Student: An arginine on a target helix, with a tyrosine one turn away, stands out at this site. The target is the regulatory protein MarR from Chloroflexota: MSIQPDISSADVMPAEPEFEAYTLLRQVNLMMDTYNRYDLRREDLTVPQFMILNYATPEGIPLSTISSRMLCDNSNLTGIVERLASKGFVERRPDPQDRRVSLISLTPAGAEKLRRIKPRHHAGVSRRMRTLAPQEVAQLRTLLQTLFDGLLDQPTTEPSDDH

The starting design is a 79-residue minibinder: MSLKKAKKINKKIKKDIKKLKKKKKLKRDEKMFIYQLLEQLRASEDFLNKNFDPKSDEYKEVMDVINDLQDQLYDLLFG

In silico complex, binder last:
Amino acid sequence: MSIQPDISSADVMPAEPEFEAYTLLRQVNLMMDTYNRYDLRREDLTVPQFMILNYATPEGIPLSTISSRMLCDNSNLTGIVERLASKGFVERRPDPQDRRVSLISLTPAGAEKLRRIKPRHHAGVSRRMRTLAPQEVAQLRTLLQTLFDGLLDQPTTEPSDDH
Amino acid sequence: MSLKKAKKINKKIKKDIKKLKKKKKLKRDEKMFIYQLLEQLRASEDFLNKNFDPKSDEYKEVMDVINDLQDQLYDLLFG
Repeated sequence: MSIQPDISSADVMPAEPEFEAYTLLRQVNLMMDTYNRYDLRREDLTVPQFMILNYATPEGIPLSTISSRMLCDNSNLTGIVERLASKGFVERRPDPQDRRVSLISLTPAGAEKLRRIKPRHHAGVSRRMRTLAPQEVAQLRTLLQTLFDGLLDQPTTEPSDDH
Repeated sequence: MSLKKAKKINKKIKKDIKKLKKKKKLKRDEKMFIYQLLEQLRASEDFLNKNFDPKSDEYKEVMDVINDLQDQLYDLLFG
């Protein structure tokens, strides 16, 4: 018996180059995230846990700062941090200046874990990116940076106008 | 999403994996299907992590299956 593929509507519809590029960007991101989850799972880490390890410092960084950088809300992040703390890689403590603020500090075990896996993980990502030639990677980086900056500078839709 | 739906997704994906394992070589669209199955499991995983205590029986029961299915799909795709 065969498995019939699920052909997305984007695959069968003629599309403008902008929409086609967006669709491919989304698919490529999903495929790369899938590999990243597989690779980090071998180290008993989730992608968000690895990201937190990269942001945490031995001195401590506010949970809200990590939340901002990861573009996720604090309630989701607290659970992830607790699981990461149960592994001994980070510690959470209240900020002495504002006890409603949580500081996340990287433990020596967390730093060692990150030091060991980060180069291997980055090499794996780089290897998959080498599906493109080096010049094509450089061009892609420039285009993605341009798009990223443009999206950040895009104002929210506001009805008001001064004058 | 609900716990009942997460269990239903697991059962469906188990059947899909059995079919995929019978193939000697995966076609491009079958590889893309595996990526889609992994995304469904990721959504179930995110739901459980957001709504359940990792030490609870409900979490462990469903998550253990999710992890096993993910391992099998990763092996098909990257092994």

Tutor: That arginine is the target's Arg41, and the tyrosine is its Tyr38. All structures and binding outcomes here are computed, not measured. Each round is compared with the best design so far, the parent sequence.

Student: The binder's Asn67, in helix 3, has a backbone hydrogen bond with the target's Arg41. Is Asn67 to Glu a gain-of-binding variant?

Tutor: No, predicted binding is neutral, so the parent sequence stands. Glu67 keeps that bond and rests against Arg41, but forms no salt bridge.

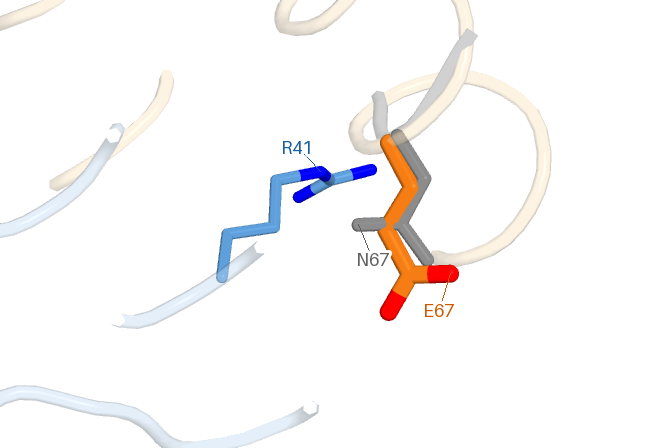
Asn67 to Glu beside the target's Arg41, with the old side chain gray, the new one orange and target residues blue. Dashes in these pictures mark polar contacts in a single prediction; the text counts only contacts that most of the models share.

Student: The binder's Lys19, in helix 1, has no lasting target contact. Should I prioritize Lys19 to Arg?

Tutor: No particular reason; predicted binding is unchanged. Arginine keeps the charge and finds no steady partner either.

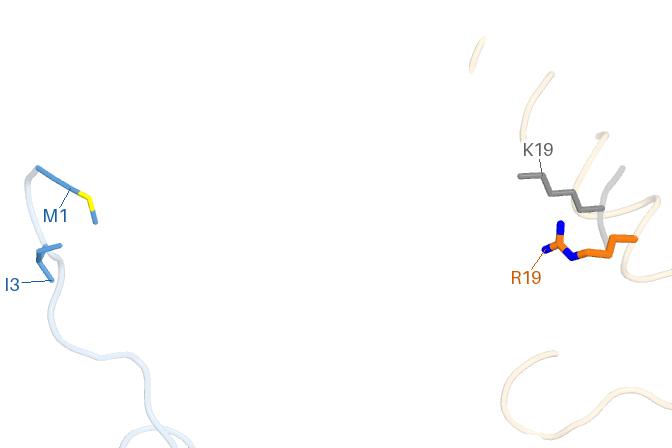
Lys19 to Arg, with the target's Met1 and Ile3.

Student: The binder's Tyr74, in helix 3, lies against the target's Tyr38 and Arg41. Does Tyr74 to Leu hold on more tightly?

Tutor: Seemingly not; its modelled grip loosens. Leucine reaches both residues, but probably fits them less well than a flat ring.

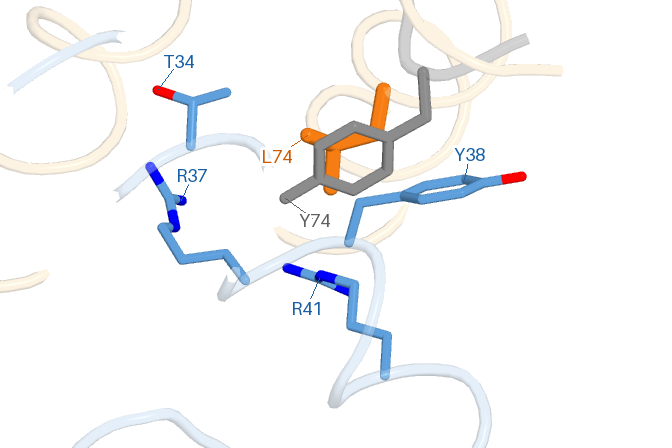
Tyr74 to Leu, with the target's Thr34, Arg37, Tyr38 and Arg41.

Student: The binder's Glu45, in helix 2, lacks a stable target contact. Determine whether binding rises after Glu45 to Asp.

Tutor: No, the prediction stays flat. The shorter acid also goes unpaired.

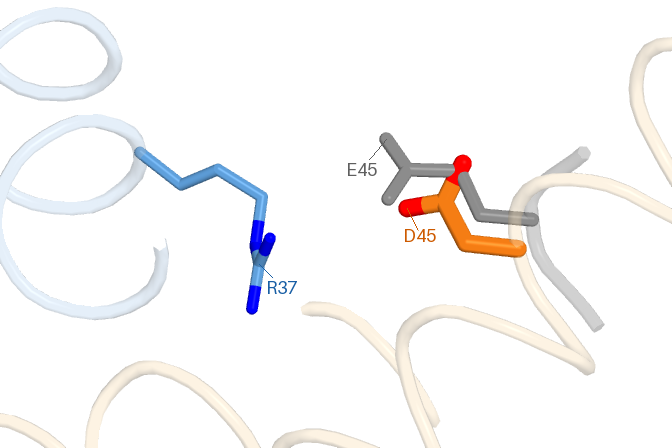
Glu45 to Asp, with the target's Arg37.

Student: The binder's Arg42, in helix 2, presses against the target's Arg37, positive beside positive. What happens with Arg42 to Gly?

Tutor: Predicted binding decreases, and the binder can no longer be placed reliably. Glycine removes the repulsion, but the lost packing and its tendency to destabilize helices may cost more.

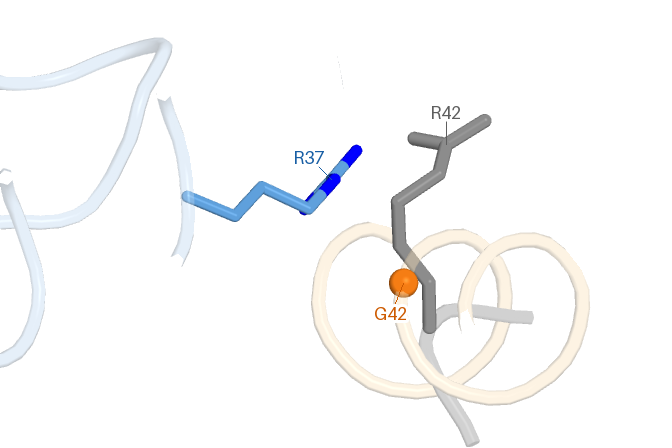
Arg42 to Gly, with the target's Arg37.

Student: The binder's Pro54, in a loop, touches the target's Arg83. Should Pro54 to Trp count as a gain of binding?

Tutor: Yes, it gains predicted binding and joins the parent sequence. Trp54 contacts the target's Arg83 and Ser86 and hydrogen-bonds to Glu82. Its broad ring probably covers surface that proline cannot reach.

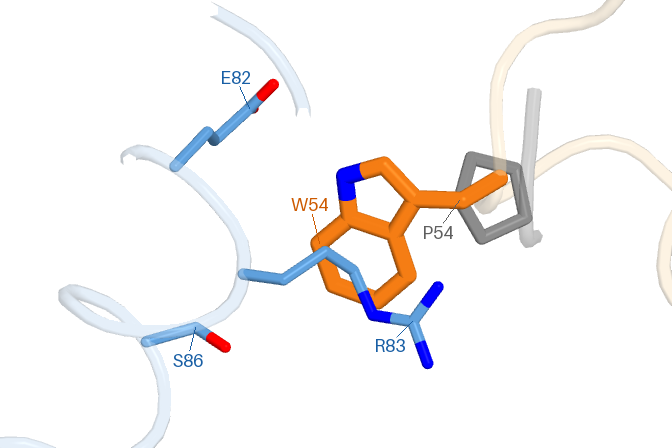
Pro54 to Trp, with the target's Glu82, Arg83 and Ser86.

Student: The binder's Asp71, in helix 3, packs and forms a salt bridge with the target's Arg41. Should I prioritize Asp71 to Asn?

Tutor: No, deprioritize it here; predicted binding falls. Asn71 offers only a hydrogen bond, and the binder's Asn67 stops packing against Arg41. Losing the charge pairing is the likely cause.

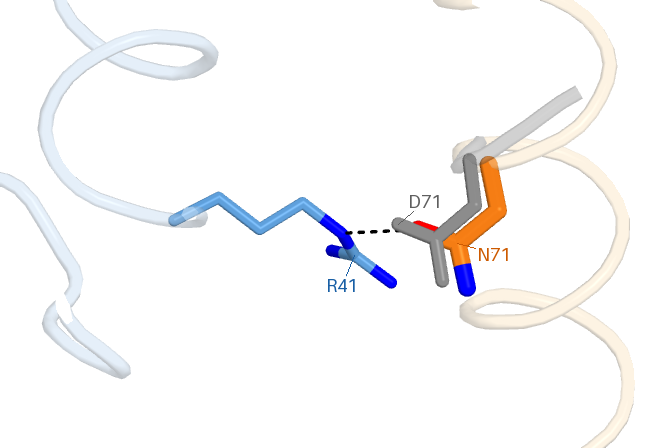
Asp71 to Asn, with the target's Arg41.

Student: The binder's Leu38, in helix 2, only grazes the target's Thr34. Does Leu38 to Val tighten the hold?

Tutor: Seemingly not; the modelled grip stays similar. Val38 and the binder's Tyr74 both settle against Thr34, to no clear benefit, so leucine stays.

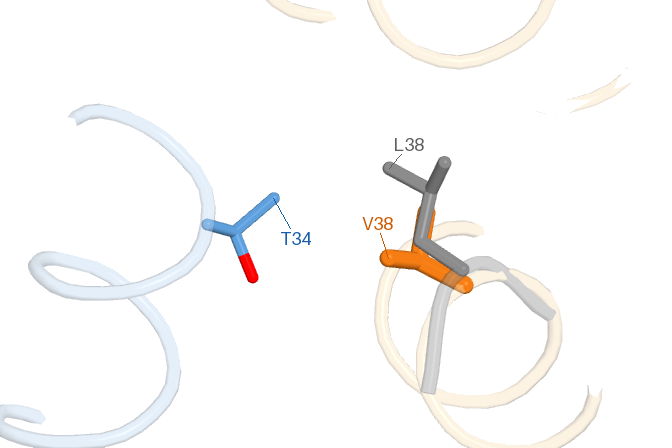
Leu38 to Val, with the target's Thr34.

Student: The binder's Tyr74 now lies against the target's Arg37, Tyr38 and Arg41. Does binding rise after Tyr74 to Trp?

Tutor: No, it is predicted to fall. Tryptophan touches the same residues, so contacts alone don't explain it. Since leucine also loses, a single aromatic ring may fit best.

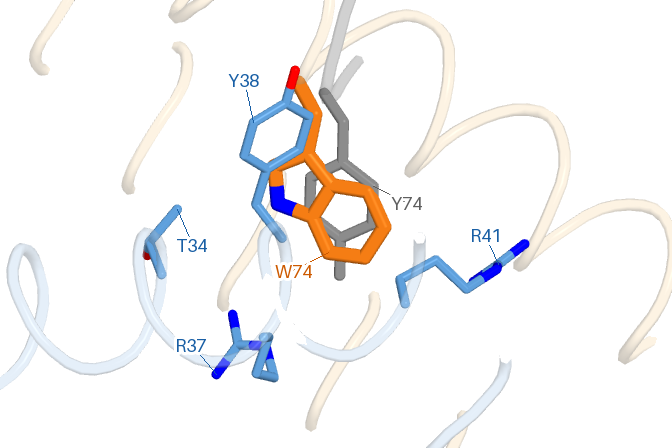
Tyr74 to Trp, with the target's Thr34, Arg37, Tyr38 and Arg41.

Student: The binder's Lys55, in the loop, forms a salt bridge with the target's Glu82. I'm planning Lys55 to Glu; what happens?

Tutor: Expected binding decreases. Glu55 keeps no regular contact, presumably because two acids now repel where opposite charges paired.

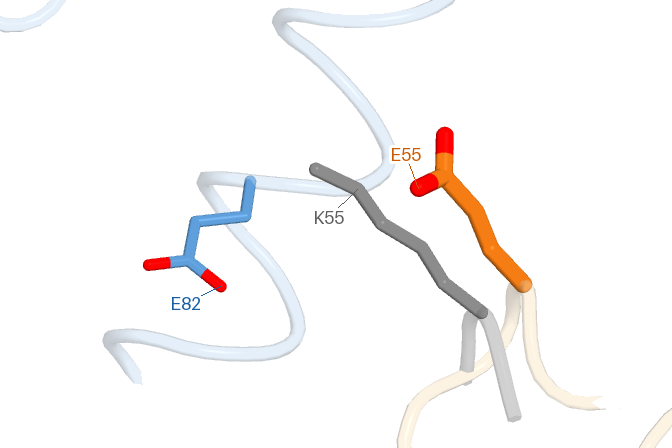
Lys55 to Glu, with the target's Glu82.

Student: The binder's Phe78, in helix 3, nestles against the target's Thr34, Tyr35 and Tyr38. Is Phe78 to Leu a gain-of-binding variant?

Tutor: No, it loses predicted binding. Leucine keeps both tyrosines but misses Thr34, suggesting that the ring fills this patch better. A new hydrogen bond between the binder's Tyr35 and the target's Tyr35 doesn't make up the difference.

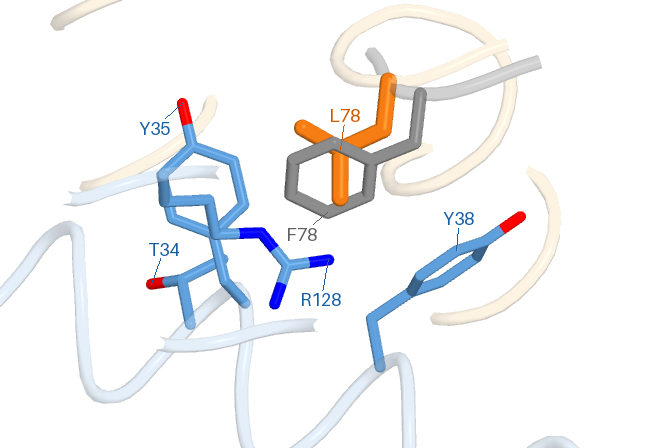
Phe78 to Leu, with the target's Thr34, Tyr35, Tyr38 and Arg128.

Student: In binder helix 2, Met32 touches the target's Met31, and Glu39 its Leu30. Should I prioritize Met32 to Leu together with Glu39 to Gln?

Tutor: No, predicted binding falls sharply. Leu32 loses steady contact, Gln39 only brushes the target's Leu30 and Thr34, and the binder shifts position. This helix may help set the binder's placement, but neither replacement can be blamed separately.

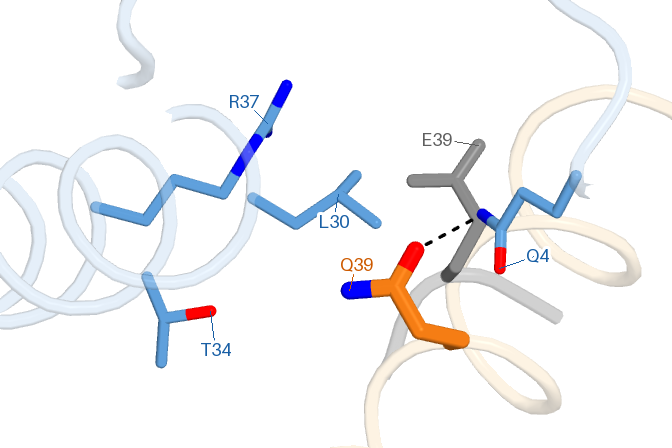
Glu39 to Gln, with the target's Gln4, Leu30, Thr34 and Arg37.

Student: The binder's Arg42 still meets the like charge of the target's Arg37. Does Arg42 to Tyr hold on more tightly?

Tutor: Seemingly yes, by prediction, and it becomes the parent sequence. Tyr42 lies against Arg37, while the binder's Met32 gains contact with the target's Gln27, and the binder's Tyr35 with Leu30. Unlike glycine, tyrosine removes the charge while keeping bulk, which probably explains the difference.

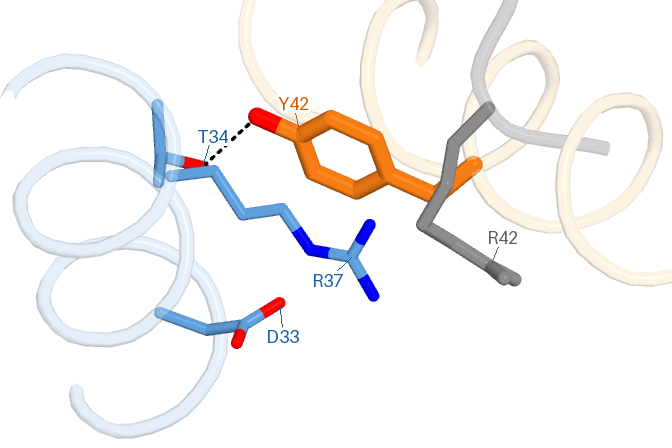
Arg42 to Tyr, with the target's Asp33, Thr34 and Arg37.

Student: In binder helix 3, Gln70 now has no firm contact, and Tyr74 touches the target's Thr34 and Tyr38. Determine whether binding rises after Gln70 to Glu with Tyr74 to Phe.

Tutor: Yes, predicted binding rises, and both enter the parent sequence. Glu70 forms a salt bridge with the target's Arg41, and Phe74 adds Arg37 to its contacts. The binder's Glu39 pairs with the target's Arg26 and Tyr42 reaches Leu30, though Asn67 stops packing against Arg41. The added acid, the ring without its hydroxyl, or both could be responsible.

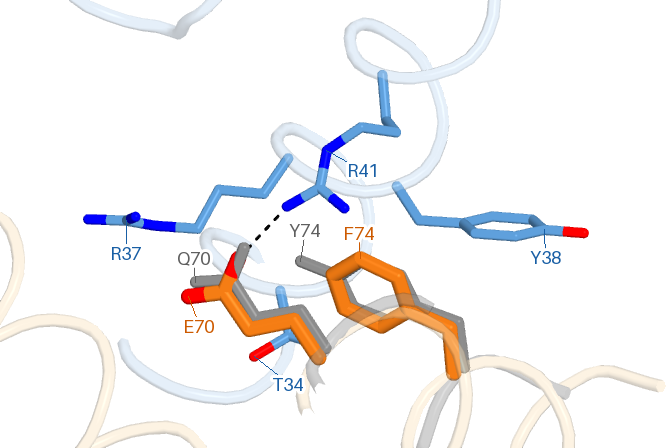
Gln70 to Glu and Tyr74 to Phe, with the target's Thr34, Arg37, Tyr38 and Arg41.

Student: The binder's Asp53, in the loop, has no consistent target partner. What happens if I introduce Asp53 to His?

Tutor: Predicted binding stays put, and Asp53 remains. Histidine hydrogen-bonds to the target's Glu82, perhaps merely replacing a bond to water.

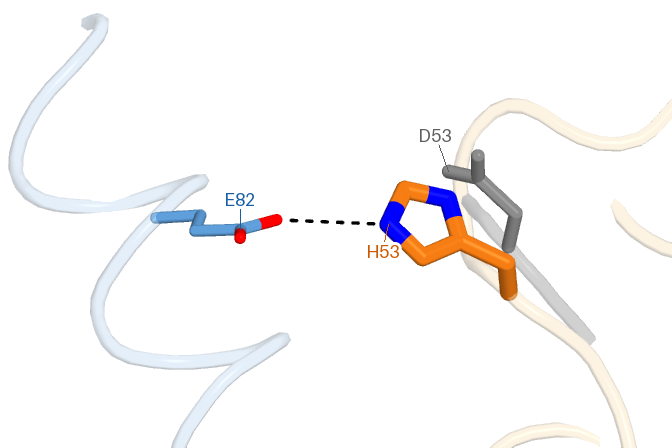
Asp53 to His, with the target's Glu82.

Student: The binder's Asp71 still has its salt bridge to the target's Arg41. In this parent sequence, is Asp71 to Asn a gain?

Tutor: No, predicted binding is neutral, so Asp71 stays. Asn71 again makes a hydrogen bond instead. The earlier penalty is gone, possibly because the binder's Glu70 now supplies a negative charge for Arg41.

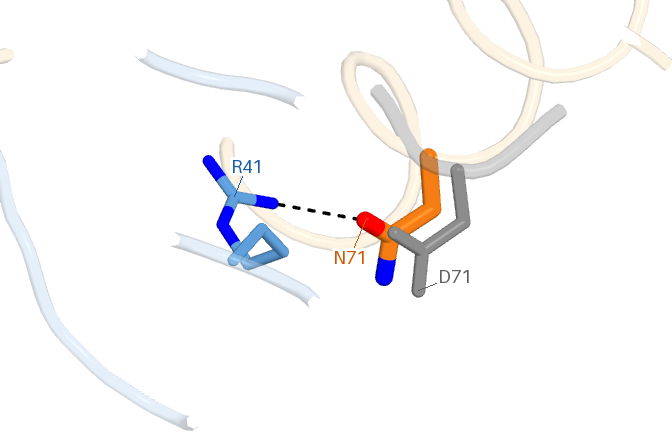
Asp71 to Asn, with the target's Arg41.

Student: Which design is best overall?

Tutor: The one carrying Pro54 to Trp, Arg42 to Tyr, Gln70 to Glu and Tyr74 to Phe. It has a confidently modelled interface and far better predicted binding than the start: MSLKKAKKINKKIKKDIKKLKKKKKLKRDEKMFIYQLLEQLYASEDFLNKNFDWKSDEYKEVMDVINDLEDQLFDLLFG

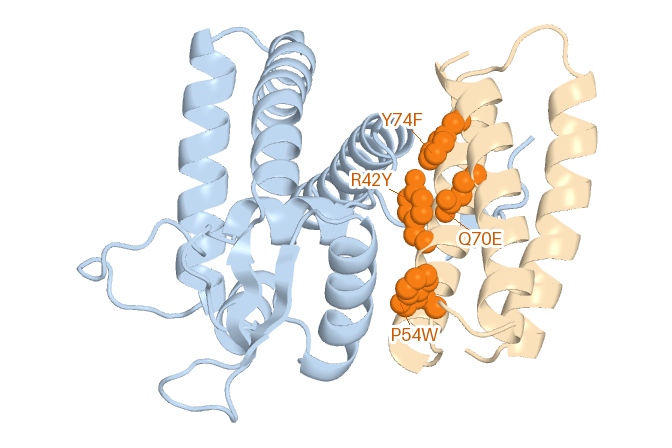
The final complex, with the target pale blue, the binder pale orange and side chains that differ from the start as orange spheres.

Student: What does this target want from a binder?

Tutor: The predictions favor aromatic rings against its helices and acids beside its arginines. The binder's Phe74 and Phe78 cover the patch around the target's Thr34 and Tyr38. The binder's Tyr42 lies against the target's Leu30 and Arg37 and hydrogen-bonds to Thr34, while the binder's Tyr35 covers Leu30, Met31 and Thr34. In the loop, a large ring at binder position 54 suits the target's Arg83.

The binder's Glu70 and Asp71 pair with the target's Arg41, where keeping at least one acid looks useful. The binder's Glu39 pairs with Arg26, and its Glu45 with Arg37 in the final model, though shortening Glu45 earlier makes little difference.

On the binder, the predictions argue against glycine or arginine at 42, leucine or tryptophan at 74, leucine at 78, an acid at 55, and combining Leu32 with Gln39.